Scientist: The target is a BrnT family toxin from Gammaproteobacteria. What site does the minibinder cover?

Colleague: A stretch of strands with neighboring loops and helices. The structures and binding effects are all computed, so treat them as plausible estimates rather than measurements.

Scientist: The target sequence is MPISYDENKRLANIEKHGIDFIGSQVIFDNPMITQVDGRVYYGEERLQSYGILGNRVVFMVWTDREKPHIISIRPTDKQETAKFIKAIYG

The starting binder is MTVELTRPDGPYPRLLVRNERGQLPLIFAFALETERHAANFRALRDEILAEFSEAAARGEIPKMARLHEKYRAKIYAQ

The two are predicted to dock like this:
């Protein structure tokens, strides 16, 4: 799946969170809970989404371009994970 | 909740699900990697939008998740 990203941010995300943007496109193959950040990234509105990457819930910051542009992906804590699961699966 | 289909002619169309206040709580996307995927999506898009809109109107979030899986399977079929 085509996604876009800044290579330096990709490398930083791996170092900081252990998550590579390459392969993360599967997040879009699962339900996402999304909020508009209110902040702007290079003139574009940021989105904040909880979603599923493999067997874990993650929090992703991205912008809604033709190809989704990934800014960061981090794991969720226990409370965030529980809220996501309850909202999607009841 | 209401559903809007955005970027319908692109390689990555998205269903945006908004609550009664216009907030965007849910997104469901389809990756159209081949012309066959794109053709399947075009054939199904009205049905997809209708099914998601009905579930959204009733607040049935788990049903929308199941609809997403159902239509991914149809779009990506060989």

What comes of Y to M at position 12, A to I at position 31 and P to Q at position 62?

Colleague: Computed binding goes up sharply, and this variant becomes the reference for further edits. In the binder's loops, M12 keeps tyrosine's contacts with target F28 and P68 and adds P2, while I31 reaches target P2, Q25 and D29, where alanine had no lasting contact. In helix 2, Q62 replaces a glancing proline, hydrogen bonding to the target's A87 backbone and resting against Y89.

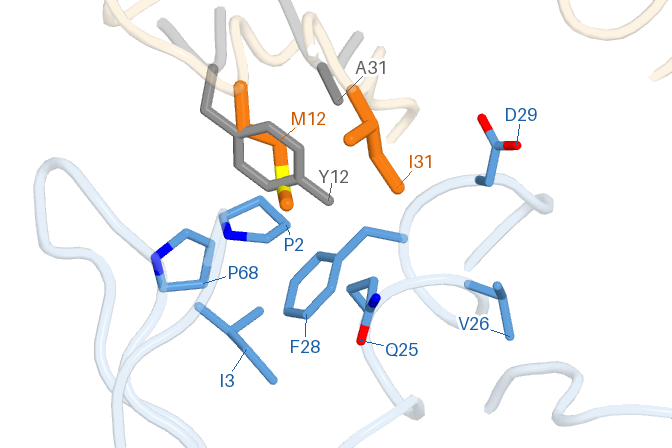
Y to M at position 12 and A to I at position 31 near target P2, Q25 and F28, with old side chains gray, new ones orange and target residues blue. Here and below, any dashes link polar atoms that lie close in one sampled model; the discussion ignores those that don't recur across predictions.

Scientist: And R to E at position 7, R to K at position 14 and I to L at position 27?

Colleague: Predicted affinity is much lower. The binder's loop residue R7 formed salt bridges with target D64 and E66, whereas glutamate puts a like charge beside D64. In the binder's strands, K14 keeps its bridge to target D64 but loses R65 and P68, and L27 loses target T34. Repulsion is a likely contributor, though it isn't isolated.

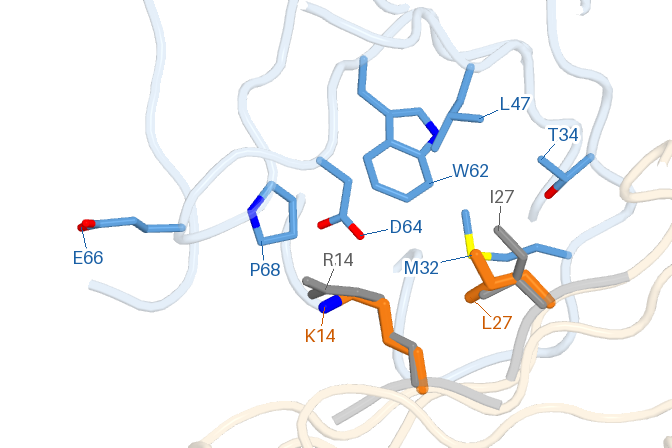
I to L at position 27 and R to K at position 14, with target M32, T34 and D64.

Scientist: What about Q to D at position 62?

Colleague: It is predicted to bind worse. The contacts with target A87 and Y89 disappear, perhaps because aspartate is shorter and cannot donate a side-chain hydrogen bond.

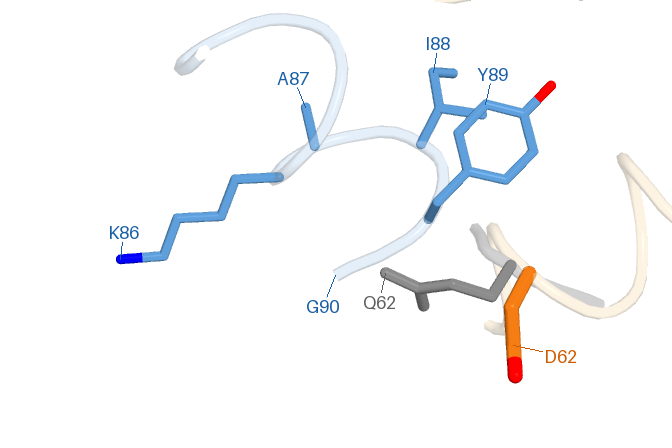
Q to D at position 62, beside target A87, I88 and Y89.

Scientist: And Q to P at position 62?

Colleague: Computed binding drops steeply, and the binder cannot be placed reliably. This single reversal shows that glutamine matters to the reference. Proline lacks the amide that bonded to target A87 and may also distort the helix.

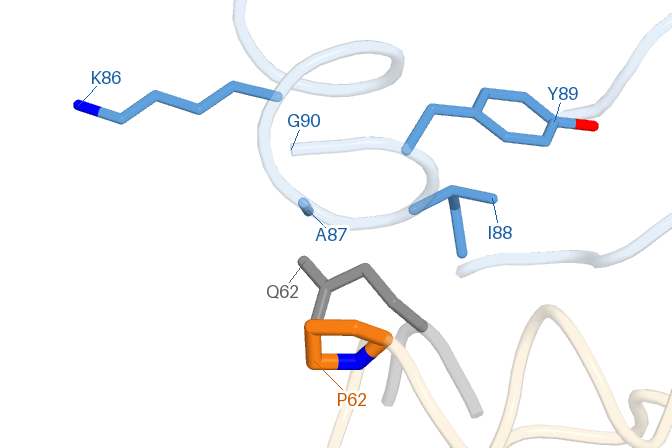
Q to P at position 62, overlaid on the reference pose near target A87 and Y89.

Scientist: What does R to K at position 72 do?

Colleague: It is predicted to be advantageous and joins the reference. From helix 2, both side chains form a salt bridge with target D29 and hydrogen bond to its backbone, so the contacts don't explain the gain.

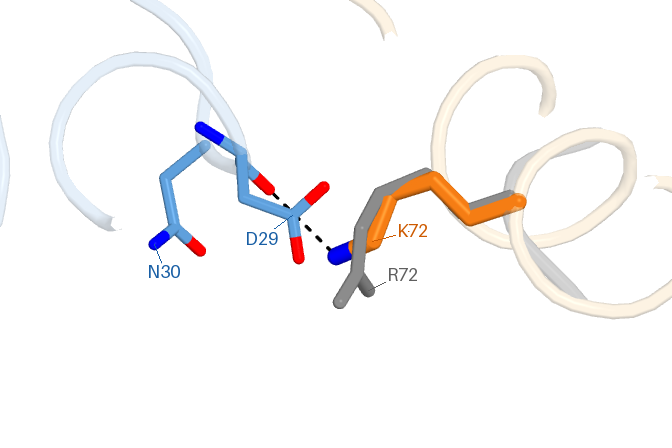
R to K at position 72, with target D29 and N30.

Scientist: How about I to Q at position 31?

Colleague: The variant is predicted to bind more weakly. Glutamine hydrogen bonds to target D29 and the Q25 backbone but gives up P2. Isoleucine's nonpolar packing seems worth more than bonds that must compete with water.

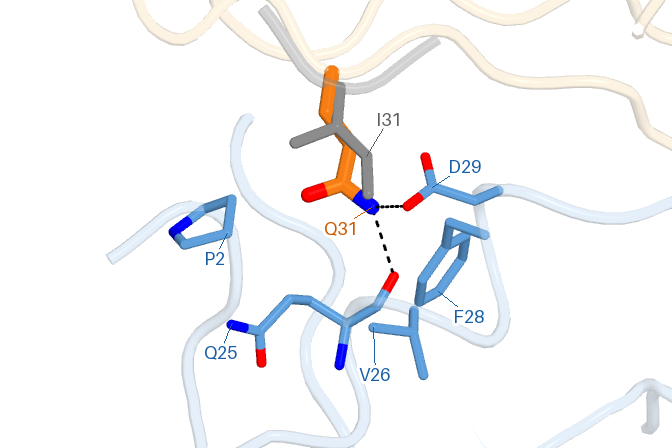
I to Q at position 31, near target P2, Q25 and D29.

Scientist: Take R to L at position 14, R to Y at position 18 and F to Y at position 28.

Colleague: Predicted binding is far worse, with no trustworthy placement. Among these strand edits, leucine cannot keep the salt bridge to target D64, a plausible cost. Binder R18 had no stable contact and binder F28 lay against target P31, but their shares are unknown.

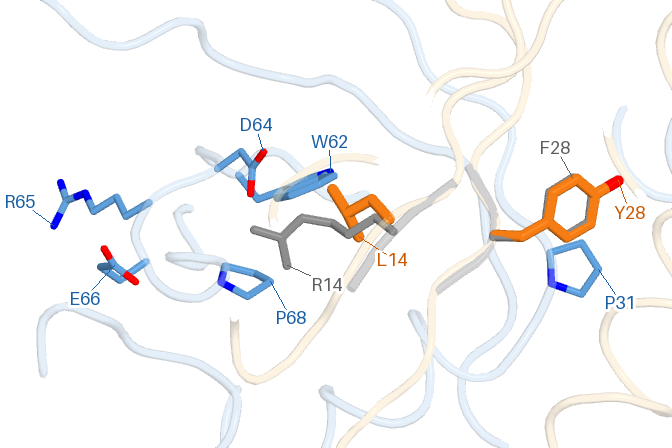
R to L at position 14 and F to Y at position 28, with target D64 and P31.

Scientist: What of I to K at position 31 with K to E at position 72?

Colleague: The pair is predicted to be very damaging. Binder K31 gains a salt bridge to target D29, but E72 turns an existing bridge into a meeting of like charges, and binder Y76 loses its hydrogen bond to that aspartate. The new bridge apparently cannot compensate.

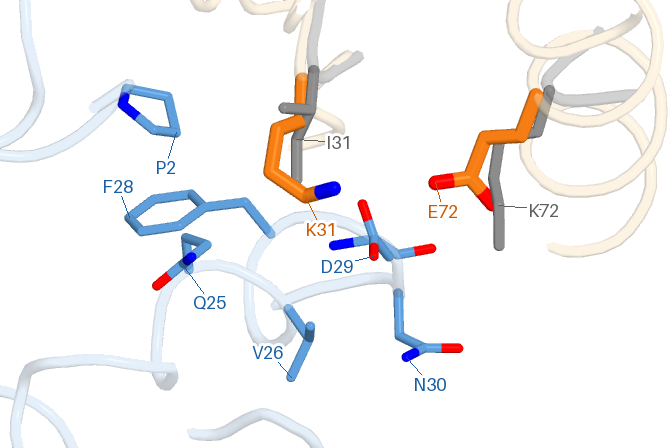
I to K at position 31 and K to E at position 72, around target Q25 and D29.

Scientist: And F to M at position 28?

Colleague: It is predicted to be tolerated, with little change, so the reference stays. Either nonpolar side chain covers target P31, suggesting that an aromatic ring is unnecessary.

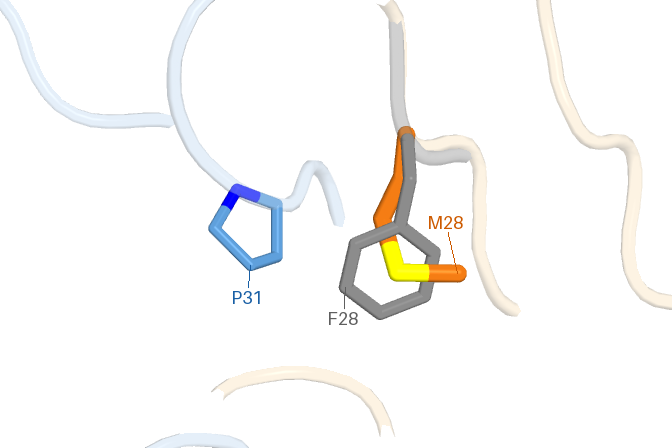
F to M at position 28, beside target P31.

Scientist: How does R to Y at position 18 do alongside I to R at position 61?

Colleague: That variant is predicted to bind far more weakly. Position 18, in strand 2, makes no lasting contact with either side chain. In helix 2, isoleucine rested against target I88, whereas arginine only skims A87 and I88. Trading that nonpolar contact for a charge is the likelier cause, though the edits aren't separated.

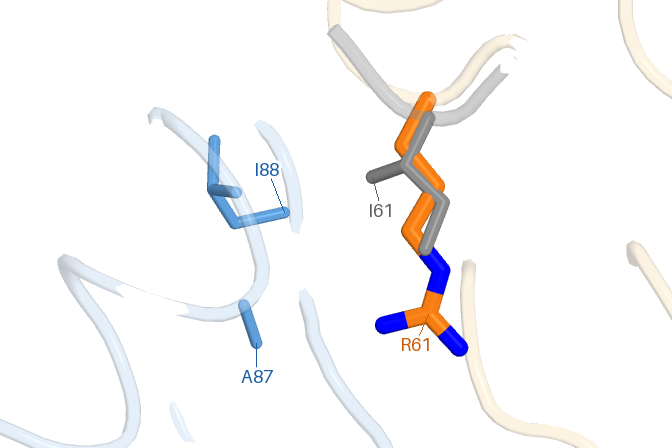
I to R at position 61, beside target A87 and I88.

Scientist: What happens with A to G at position 29?

Colleague: Predicted affinity is higher, and the edit is kept. Alanine in strand 3 leaned on target F28, whereas glycine makes a backbone hydrogen bond with it. Removing the methyl group may let the chains approach more closely.

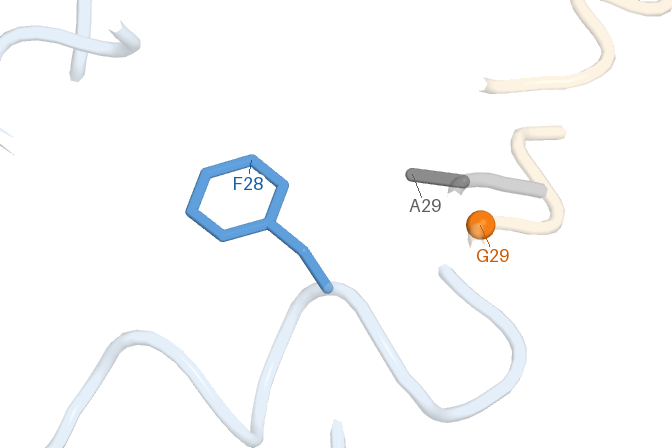
A to G at position 29, beside target F28.

Scientist: Suppose F to M at position 28 comes with H to S at position 68.

Colleague: Computed binding falls a long way. Binder M28 now only grazes target P31, and the short serine in helix 2 loses histidine's contact with target N30. The backbone bond from binder P25 to target T34 also goes. Methionine's earlier tolerance casts suspicion on serine, although the reference has since changed.

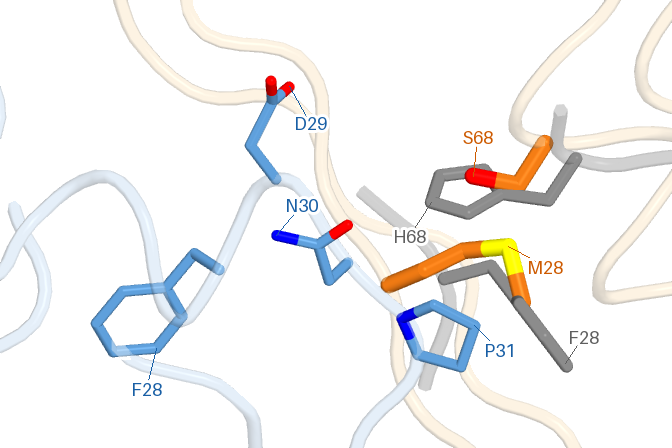
F to M at position 28 and H to S at position 68, near target D29, N30 and P31.

Scientist: How do P to A at position 25 and F to L at position 28 fare?

Colleague: This variant is predicted to bind more tightly and becomes the reference. Both strand 3 positions keep their roles, A25 bonding to the target's T34 backbone and L28 covering target P31. Binder L24 and L26 gain packing against target T34 and I33, though binder G29 loses its backbone bond and I61 its contact with target I88. The strand may settle better overall, but neither edit can take sole credit.

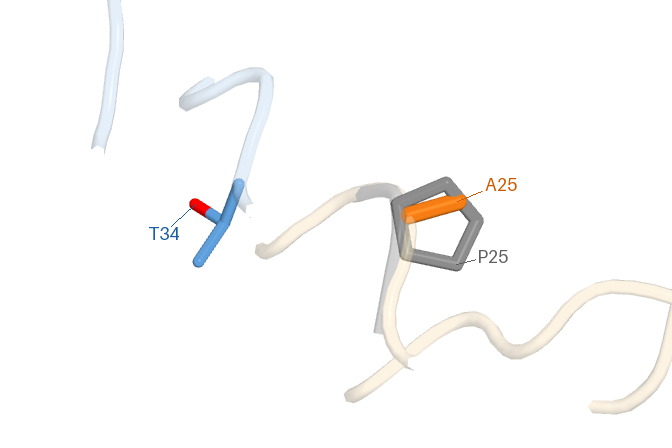
P to A at position 25, beside target T34.

Scientist: What about R to K at position 7, L to F at position 24 and L to Y at position 26?

Colleague: It is predicted to bind much worse. Lysine loses arginine's salt bridge to target D64 and its bonds to the R65 and E66 backbone. Binder F24 only brushes target T34, while Y26 keeps target I33 and adds I88. Losing arginine's several hydrogen bond donors may explain part of the drop.

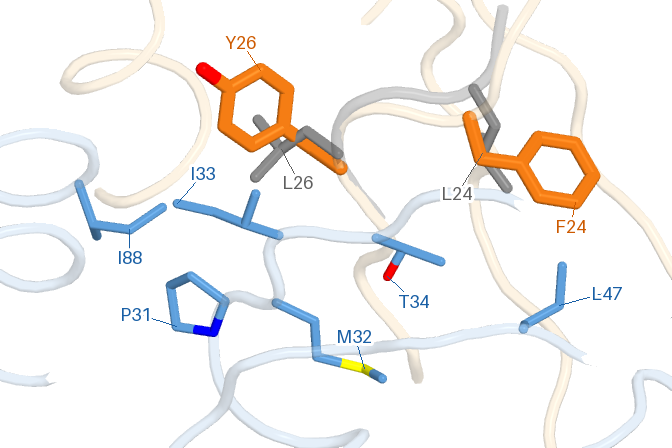
L to Y at position 26 and L to F at position 24, near target I33, T34 and I88.

Scientist: And E to R at position 69?

Colleague: Predicted affinity is about the same, and the edit isn't kept. Glutamate in helix 2 skims target N30 and arginine skims Y89, so this position is probably too peripheral for charge to matter.

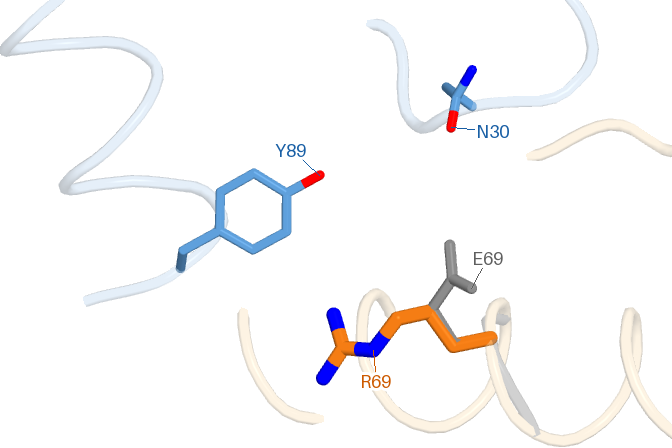
E to R at position 69, with target N30 and Y89.

Scientist: What follows from F to I at position 30 and Y to G at position 76?

Colleague: Computed binding goes down. Loop position 30 hardly meets the target either way. Glycine removes tyrosine's hydrogen bond and packing with target D29 and may loosen helix 2, making it the likelier cause.

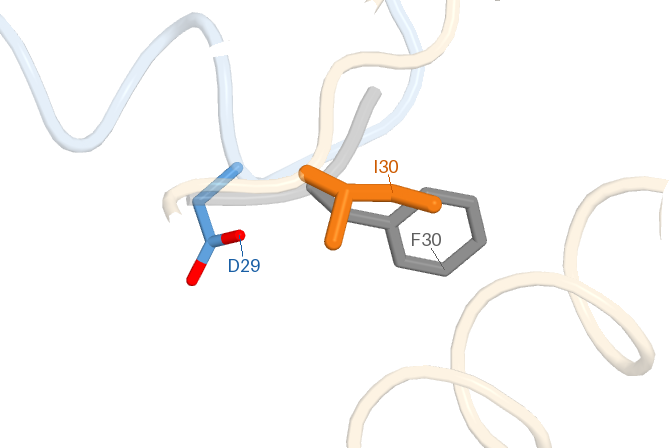
F to I at position 30, near target D29.

Scientist: And A to F at position 65?

Colleague: That is predicted to be damaging. From helix 2, phenylalanine presses against target P31 and I88, which alanine scarcely reached, but binder Q62 loses a bond to the target's K86 backbone and binder R7 rearranges. The added bulk may shift the binder.

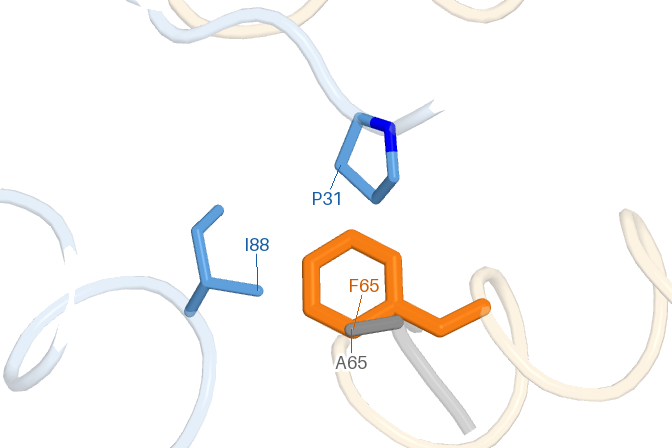
A to F at position 65, with target P31 and I88.

Scientist: Which design comes out best overall?

Colleague: The one carrying M12, A25, L28, G29, I31, Q62 and K72, predicted to bind far better than the start, with a confidently modelled interface. Its sequence is MTVELTRPDGPMPRLLVRNERGQLALILGFILETERHAANFRALRDEILAEFSEAAARGEIQKMARLHEKYKAKIYAQ

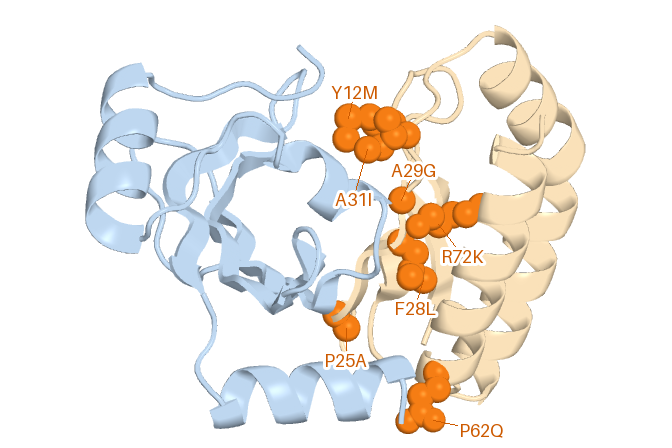
The final complex, with the target pale blue, the binder pale orange and side chains that differ from the start as orange spheres.

Scientist: So what does this target want from a binder?

Colleague: The predictions favor a strand whose positions 25 and 27 pair with the target backbone at T34 and M32, with nonpolar side chains at 24 and 26 to 28, and glycine at 29. They favor arginines at 7 and 14 facing target D64, and lysine at 72 with tyrosine at 76 around target D29. Nonpolar packing at 12 and 31, histidine at 68 and glutamine at 62, bonding to the target's last helix, complete the interface. They argue against acidic residues facing target D29 or D64, proline or aspartate at 62, a bulky ring at 65 and probably arginine at 61.